Designing an antibody Fv against a Clostridium DUF2577 protein

This site on a DUF2577 domain-containing protein from Clostridium mixes charged side chains with exposed tyrosines and small hydrophobic patches. A binder must cover the nonpolar surface while offering partners to the charges it shields from water.

The target sequence is: MDYGIEFAQWLKKRNNKDRIGTTIGEVVRGGLDYRISIMDNKLYLDPSNSTLCNSLKDRVEERTIELNNTSYNAKITYSNILKKYDKVLVIENESGQHFFIVDKI

The starting antibody Fv is: VH: QVQLQQPGADLVRPGVSVKLSCKASGYTFTDYDMNWVKQRPGQGLEWIGMIYPAKGITRLSQKFKDKATLTVDKSSSTAYMQLSSPTSEDSAVYYCARQEQSSDYFEYWGQGTLVTVSA VL: DIVLTQSPASLTVSLGQRATISCRASKSHLKYIDLDTEWYQQKPGQPPKLLIYRTSRLQSGIPARFSGSGSRTDFTLTINPVEADDVATYYCQQEDNFLSTFGGGTKLEIK

A model of the two together, with the target as the first chain:
Amino acid sequence: MDYGIEFAQWLKKRNNKDRIGTTIGEVVRGGLDYRISIMDNKLYLDPSNSTLCNSLKDRVEERTIELNNTSYNAKITYSNILKKYDKVLVIENESGQHFFIVDKI
Amino acid sequence: QVQLQQPGADLVRPGVSVKLSCKASGYTFTDYDMNWVKQRPGQGLEWIGMIYPAKGITRLSQKFKDKATLTVDKSSSTAYMQLSSPTSEDSAVYYCARQEQSSDYFEYWGQGTLVTVSA
Amino acid sequence: DIVLTQSPASLTVSLGQRATISCRASKSHLKYIDLDTEWYQQKPGQPPKLLIYRTSRLQSGIPARFSGSGSRTDFTLTINPVEADDVATYYCQQEDNFLSTFGGGTKLEIK
């Protein structure tokens, strides 16, 4: 068995058909239980089949702010970043079974 | 408290366009979708369409795309639905209903406007 | 457009018994996500009132004797035990691609 040839053929097949690759999604439901439509509403993405990149996650960041040579500590809370009607960049993984929601556009 | 105020009734002549109102209070009007729902006497609920006031985005069911026009007046927090060329088939109660941005459901409803299209 | 078919169209049960109302969708999204459904109660002369959202979540202020379940294309509202105040018409609803549809309704009566 020529495993190398079979593996190369498998890689080419994945790259040339049935891959969604990089696409644009529309947020049909925002918040923690988000739902994103892709492929002209043929597929929905939610937390069970996708991952939000950090820019889209609920998070708390601590920052140092300097005003007139005085440093202050600030706590910035990011929440509910995905809103209905937002457009997002979506990238599928190698297997096509999982998606990454990269950022809003 | 969230309230959606609709006039109780409107008497309409056939073919004369009518504009139904839904005045919202108790929340930030532009943050939520407003939906319109038709119900003929003794019949079920029919979704007409929705409008998102912040961006003016509208969606209409295929059945109503040539019948209904949805608009808003942000300064008065009022949503409008205009019925073009009314016929007796348009005689019904028309509800407005607010939809949460993160949801598919309508938690708050107006009391409905009874539209009667007369000869 | 997704068509929601409710059954039965009317239902008569005794006080204290279980009532079960079905809602079937004409399609679901393919391999990733089931539809969600909402359930509303409507009494004559009143607007609909939300009971259940996201298929199985009980709306605030609604008695726990109401419950929802389902997956894919088949959804159920259960009322157990049925009380006199439950005489009403019940509607399922869903949203797909920003377009909402309602089921035809199920009228609940008590004998």

All structures and outcomes here are expectations from a structure prediction model, and real binding may differ. Numbering is sequential along each chain, and residues without a heavy-chain or light-chain label belong to the target. Each candidate is made from and compared with the template, the best design so far, and its mutations carry forward only if it becomes the new template.

The first candidate pairs heavy-chain Ile57Arg with light-chain Asn97Lys, and predicted affinity falls. The arginine keeps the contact with target Tyr85 and adds a salt bridge to Glu26. The lysine, however, gives up asparagine's packing on Asn41 and backbone hydrogen bond with Tyr44, which may outweigh that gain.

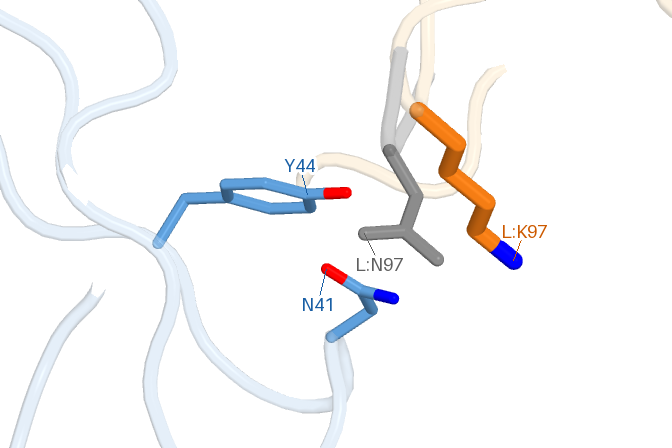
Light-chain Asn97Lys is shown with the old side chain gray, the new one orange, and target Asn41 and Tyr44 blue. These views use one predicted model apiece and draw its polar contacts as dashes; the discussion ignores those that don't recur across predictions.

Heavy-chain Tyr52Arg with light-chain Asp34Trp, Arg54Lys and Phe98Met is predicted to be strongly deleterious. The complex cannot be modelled reliably, so the new contacts are unknown. Removing two aromatic rings that rest against target Tyr85 is one plausible cause.

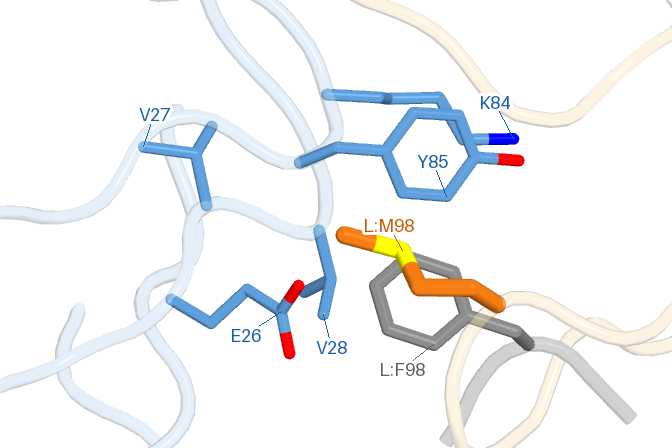
Light-chain Phe98Met appears with target Glu26, Val28, Lys84 and Tyr85.

With heavy-chain Asp33Trp and Gln101Ser, predicted affinity falls sharply, and no dependable binding arrangement emerges. In the template, the aspartate pairs with target Lys84 and hydrogen-bonds to Tyr85, while the glutamine lies against Lys84. A bulky tryptophan may not fit here.

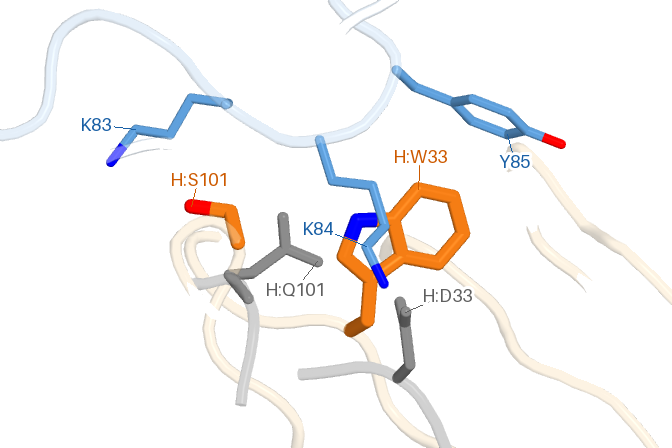
Heavy-chain Asp33Trp and Gln101Ser are shown with target Lys83, Lys84 and Tyr85.

Heavy-chain Ser102Thr and light-chain Tyr32Leu come next, and predicted affinity rises. Threonine, one methyl group larger, settles against target Gly30, which serine only grazes, and leucine keeps tyrosine's contact with Leu43. Light-chain Leu35 gains packing on Tyr44, although light-chain Glu95 loses its salt bridge to Lys84. A closer fit may explain the gain, and this candidate becomes the template.

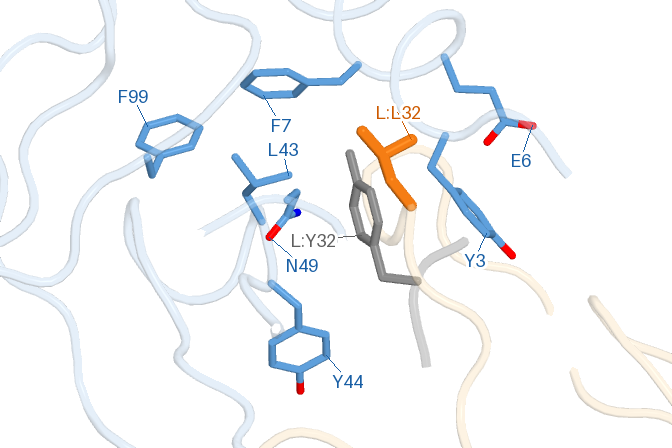
Light-chain Tyr32Leu appears with target Phe7, Leu43 and Tyr44.

Combining heavy-chain Arg59Ala with light-chain Leu30Tyr, Glu95Arg and Phe98Trp makes predicted affinity fall steeply. The binder's placement is uncertain, but putting arginine near target Lys84 could cause repulsion, and tryptophan could disturb phenylalanine's fit across Glu26, Val28, Lys84 and Tyr85.

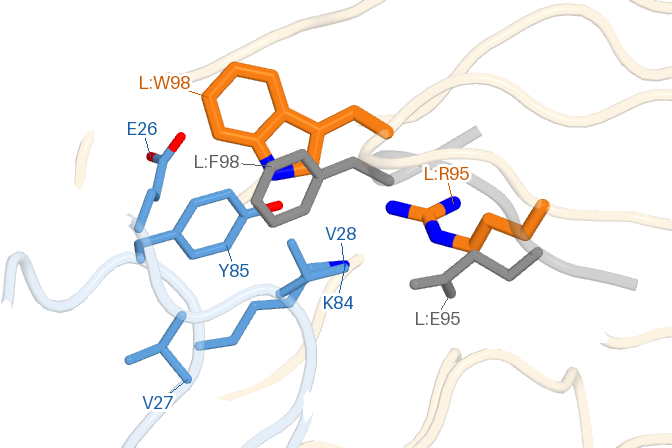
Light-chain Phe98Trp and Glu95Arg are drawn with target Val28, Lys84 and Tyr85.

Heavy-chain Glu107Asp with light-chain Ile33Val, Asp36Glu and Asn97Val is predicted to be neutral. Both valines preserve the old contacts, and the heavy-chain position has no stable contact either way. The longer light-chain Glu36 pairs with target Arg35 as well as Arg29, but light-chain Leu35 leaves Tyr44. An added salt bridge need not bring a net gain.

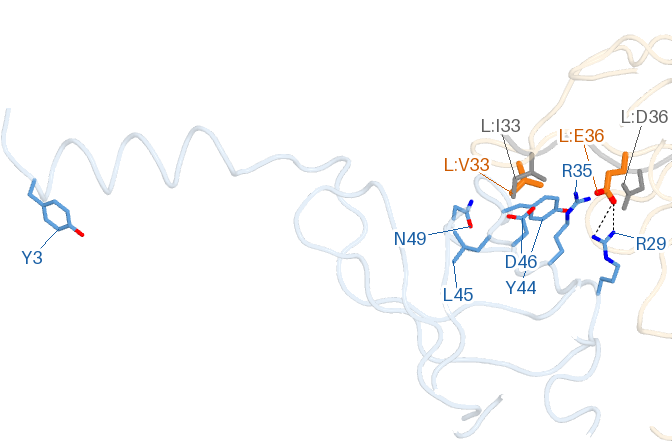
Light-chain Ile33Val and Asp36Glu appear with target Arg29, Arg35 and Tyr44.

After light-chain Leu30Asn and Phe98Asp, predicted affinity falls. Asparagine loosens leucine's contact with target Lys42. Aspartate forms a salt bridge with Lys84, but it sacrifices the ring's broad packing and sits near the negative Glu26, probably a poor exchange.

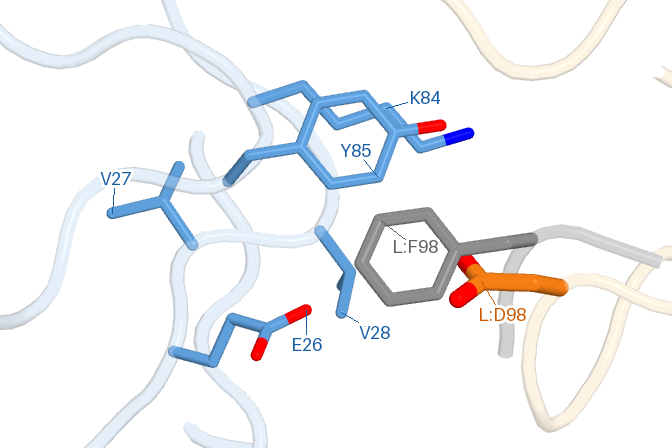
Light-chain Phe98Asp is shown with target Glu26, Val28, Lys84 and Tyr85.

Heavy-chain Tyr52Phe, Thr102Asn and Ser103Asn with light-chain Arg57Asn leave predicted affinity about level. Phenylalanine still meets target Tyr85, suggesting that the lost hydroxyl is dispensable. Heavy-chain Asn102 adds a hydrogen bond to the Gly30 backbone, while its neighbor still only brushes Arg29. Losing the light-chain arginine's salt bridge to target Asp33 may offset the gains.

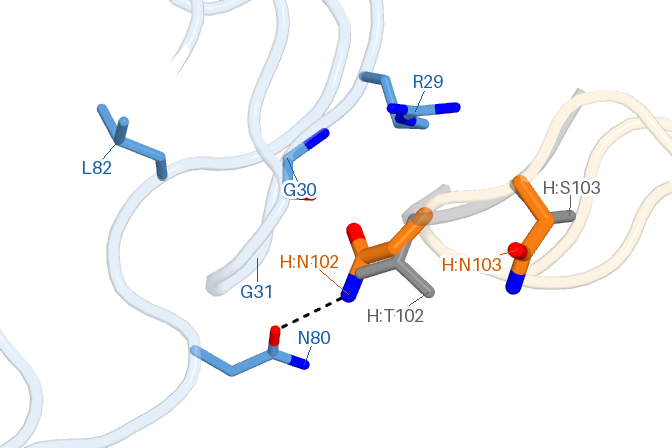
Heavy-chain Thr102Asn and Ser103Asn appear with target Arg29 and Gly30.

The candidate carrying heavy-chain Asp104Glu and light-chain Leu32Lys is predicted to be neutral. Glutamate retains the salt bridge to target Arg29 and adds packing there, while lysine gives up the Leu43 contact. Light-chain Glu95 regains its pairing with Lys84, so the changes may cancel.

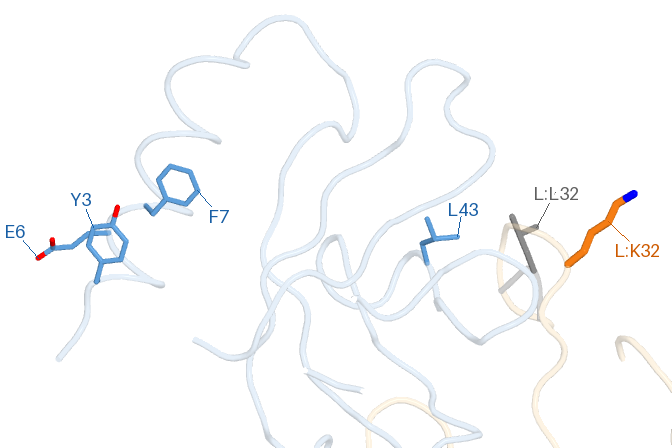
Light-chain Leu32Lys is drawn with target Glu6, Phe7 and Leu43.

With heavy-chain Met50Gly and Ser103Tyr plus light-chain Leu32Ser and Phe98Trp, predicted affinity falls greatly. Tryptophan keeps phenylalanine's partners, the new serine trades target Leu43 for Tyr44, and the two heavy-chain sites make little contact before or after. Elsewhere, heavy-chain Arg59 approaches the like-charged Lys84, and heavy-chain Gln101 loses its packing there. These shifts may contribute, but they do not clearly explain so large a drop.

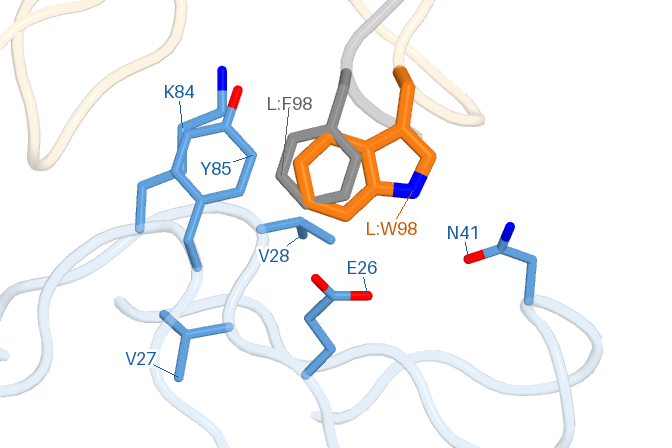
Light-chain Phe98Trp appears with target Glu26, Val28, Lys84 and Tyr85.

Heavy-chain Gln101Glu with light-chain Asn97Thr is predicted to be deleterious. Threonine keeps asparagine's contacts and adds a hydrogen bond to target Tyr44. Glutamate is the likelier cause, since it loses glutamine's backbone hydrogen bond with Gly30 and packing on Lys84, and merely skims Lys83.

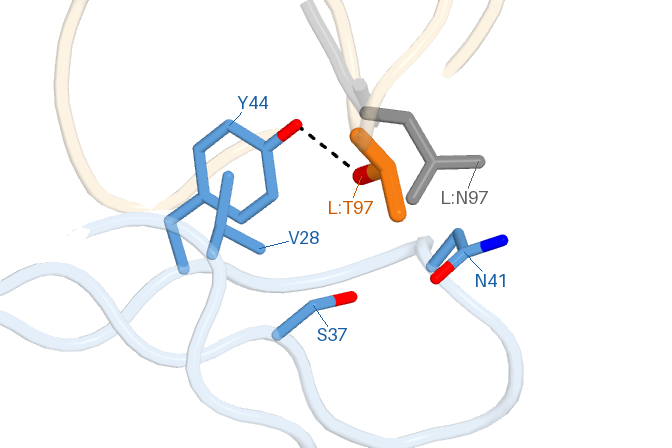
Light-chain Asn97Thr is shown with target Asn41 and Tyr44.

When heavy-chain Tyr52Val joins light-chain Leu32Ile, Asp36Ser and Glu95Ala, predicted affinity falls sharply. There is no trustworthy model of the complex to inspect. The mutations remove a ring that meets target Tyr85 and an acid that pairs with Arg29, and either loss could matter.

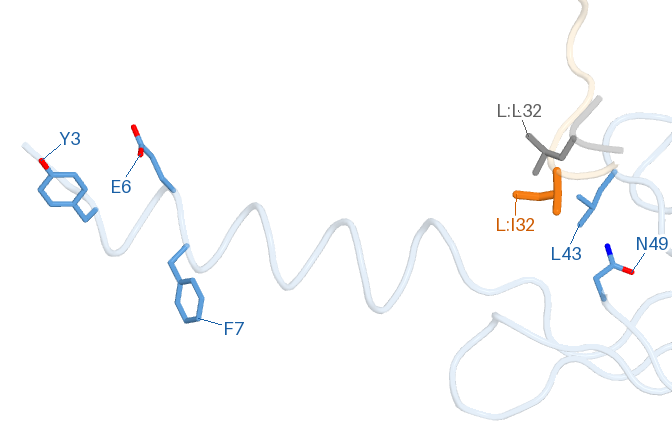
Light-chain Leu32Ile is drawn with target Tyr3, Phe7 and Leu43.

For heavy-chain Asp33Phe with light-chain Asp96His, the predicted effect is deleterious. Phenylalanine offers only packing in place of the salt bridge to target Lys84 and hydrogen bond to Tyr85, and histidine likewise replaces a hydrogen bond to Tyr44 with packing. Heavy-chain Tyr52 and Gln101 also lose contacts, perhaps because the phenylalanine crowds them.

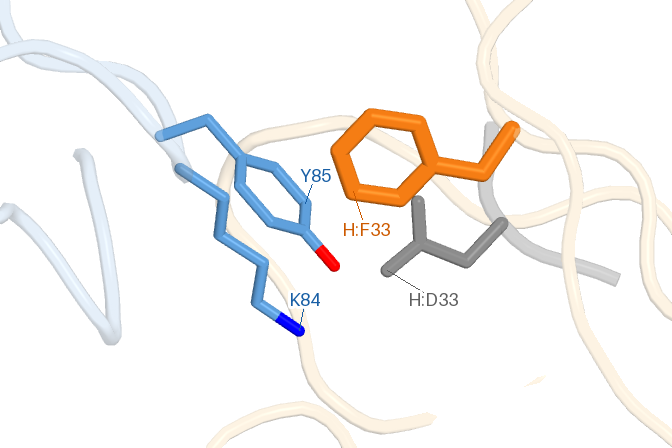
Heavy-chain Asp33Phe appears with target Lys84 and Tyr85.

Introducing heavy-chain Thr102Gln and light-chain Ile33Phe makes predicted affinity fall. Glutamine still rests on target Gly30, but phenylalanine keeps only Tyr44, where isoleucine also reaches Leu45 and Asp46. Heavy-chain Gln101 loses its contacts and heavy-chain Asp104 its salt bridge, suggesting that the larger side chains shift the binder.

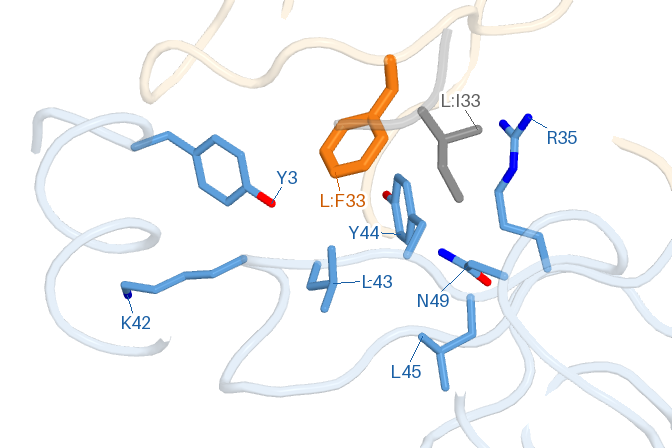
Light-chain Ile33Phe is shown with target Arg35, Tyr44 and Leu45.

Heavy-chain Asp33Leu and Ile57Val with light-chain Leu35Gly and Asp96Ser are predicted to be neutral overall. The new leucine lies against target Lys84 without aspartate's polar bonds, valine stays on Tyr85, and both light-chain sites release Tyr44. New packing by heavy-chain Met50 and Tyr52, and a salt bridge from heavy-chain Lys55 to target Asp86, may compensate.

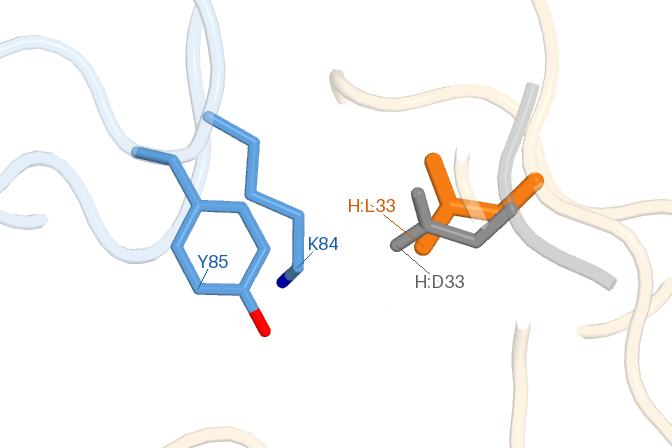
Heavy-chain Asp33Leu is drawn with target Lys84 and Tyr85.

With heavy-chain Gly56Asp and Asp104Phe plus light-chain Ile33Val and Asp36Glu, predicted affinity rises. Phenylalanine exchanges a salt bridge to target Arg29 for packing across Val28, Arg29 and Arg35, while the new glutamate pairs with both arginines. Arginine's flat tip and aliphatic stem make good surfaces for a ring. The valine keeps Tyr44 and Asp46 and trades Leu45 for Arg35. Because both light-chain mutations appear in an earlier neutral candidate and heavy-chain Asp56 makes no lasting contact, phenylalanine is the likeliest contributor, though it is not tested alone. This candidate becomes the template.

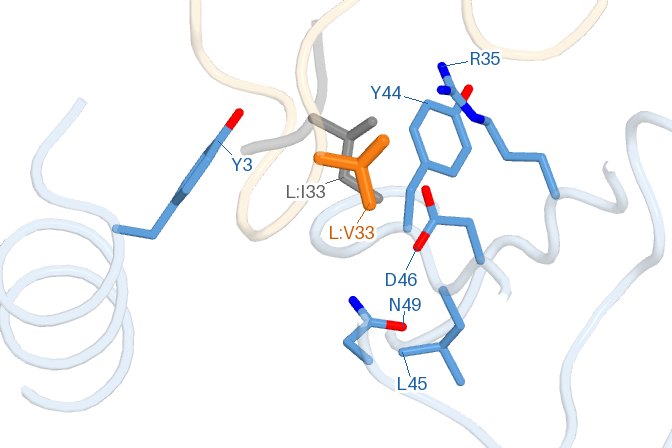
Light-chain Ile33Val appears with target Arg35, Tyr44 and Asp46.

Heavy-chain Phe104Val with light-chain Leu30Phe is predicted to be deleterious. Valine loses the ring's packing on target Val28, Arg29 and Arg35, while the light-chain site makes only glancing contacts before and after. This supports the inference that the heavy-chain ring matters.

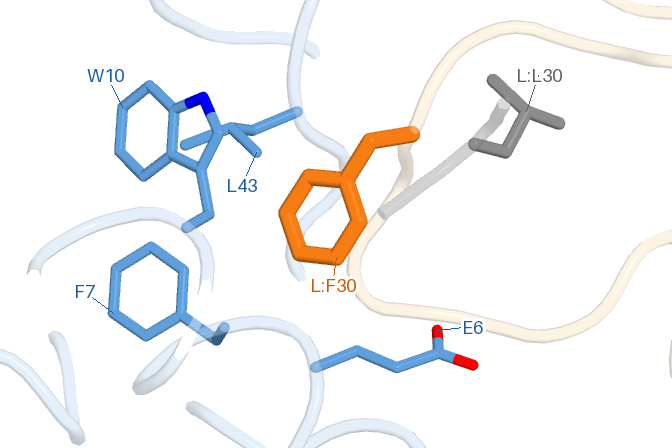
Light-chain Leu30Phe is shown with target Glu6, Phe7 and Leu43, the old binder laid onto the new pose.

Under heavy-chain Asp33Val and Tyr52Phe with light-chain Leu30Val and Leu32His, predicted affinity falls steeply, and the binder cannot be placed reliably. Valine cannot make aspartate's polar bonds to target Lys84 and Tyr85, and histidine may suit Phe7 and Leu43 less well than leucine. Both positions change in neutral candidates too, so the cause remains unclear.

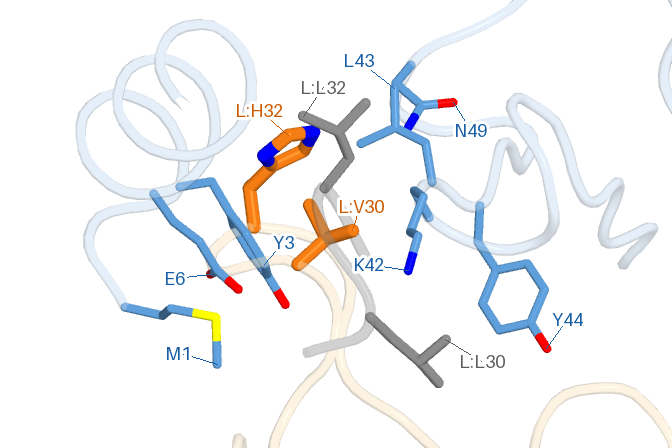
Light-chain Leu32His and Leu30Val appear with target Tyr3, Glu6 and Leu43, the variant laid onto the template's pose.

The best design carries heavy-chain Gly56Asp, Ser102Thr and Asp104Phe with light-chain Tyr32Leu, Ile33Val and Asp36Glu. Its predicted affinity is far above that of the start, and its interface is modelled with moderate confidence.

Its sequence is: VH: QVQLQQPGADLVRPGVSVKLSCKASGYTFTDYDMNWVKQRPGQGLEWIGMIYPAKDITRLSQKFKDKATLTVDKSSSTAYMQLSSPTSEDSAVYYCARQEQTSFYFEYWGQGTLVTVSA VL: DIVLTQSPASLTVSLGQRATISCRASKSHLKLVDLETEWYQQKPGQPPKLLIYRTSRLQSGIPARFSGSGSRTDFTLTINPVEADDVATYYCQQEDNFLSTFGGGTKLEIK

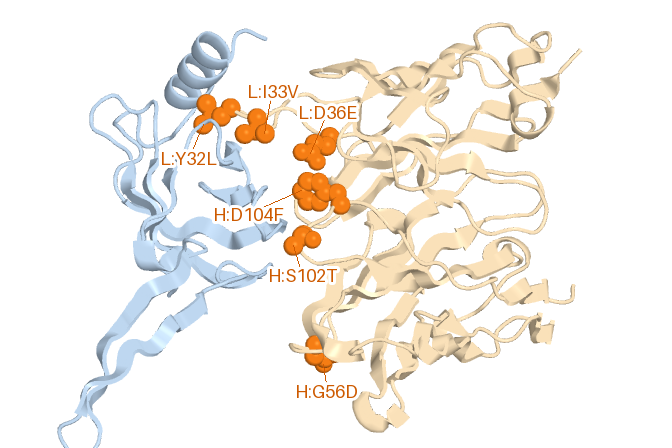
The final complex shows the target in pale blue, the binder in pale orange and the changed side chains as orange spheres.

The predictions favor a binder that gives this target's basic residues both an aromatic surface and an acidic partner. Heavy-chain Phe104 and light-chain Glu36 do this for target Arg29 and Arg35. Around target Lys84 and Tyr85, light-chain Phe98 and heavy-chain Tyr52 supply the rings, and heavy-chain Asp33 and light-chain Glu95 the acids. Compact aliphatic residues at light-chain positions 32 and 33 suit the surface around target Leu43 and Tyr44, while light-chain Asn97 and heavy-chain Gln101 make backbone hydrogen bonds with Tyr44 and Gly30, respectively.

Because mutations always come in groups, advice on single positions is tentative. The predictions favor keeping light-chain Phe98, since every candidate replacing it fares worse, and avoiding large rings at position 33 of either chain or a small valine at heavy-chain position 104. They also discourage gaining a salt bridge at the cost of broad packing or a backbone hydrogen bond.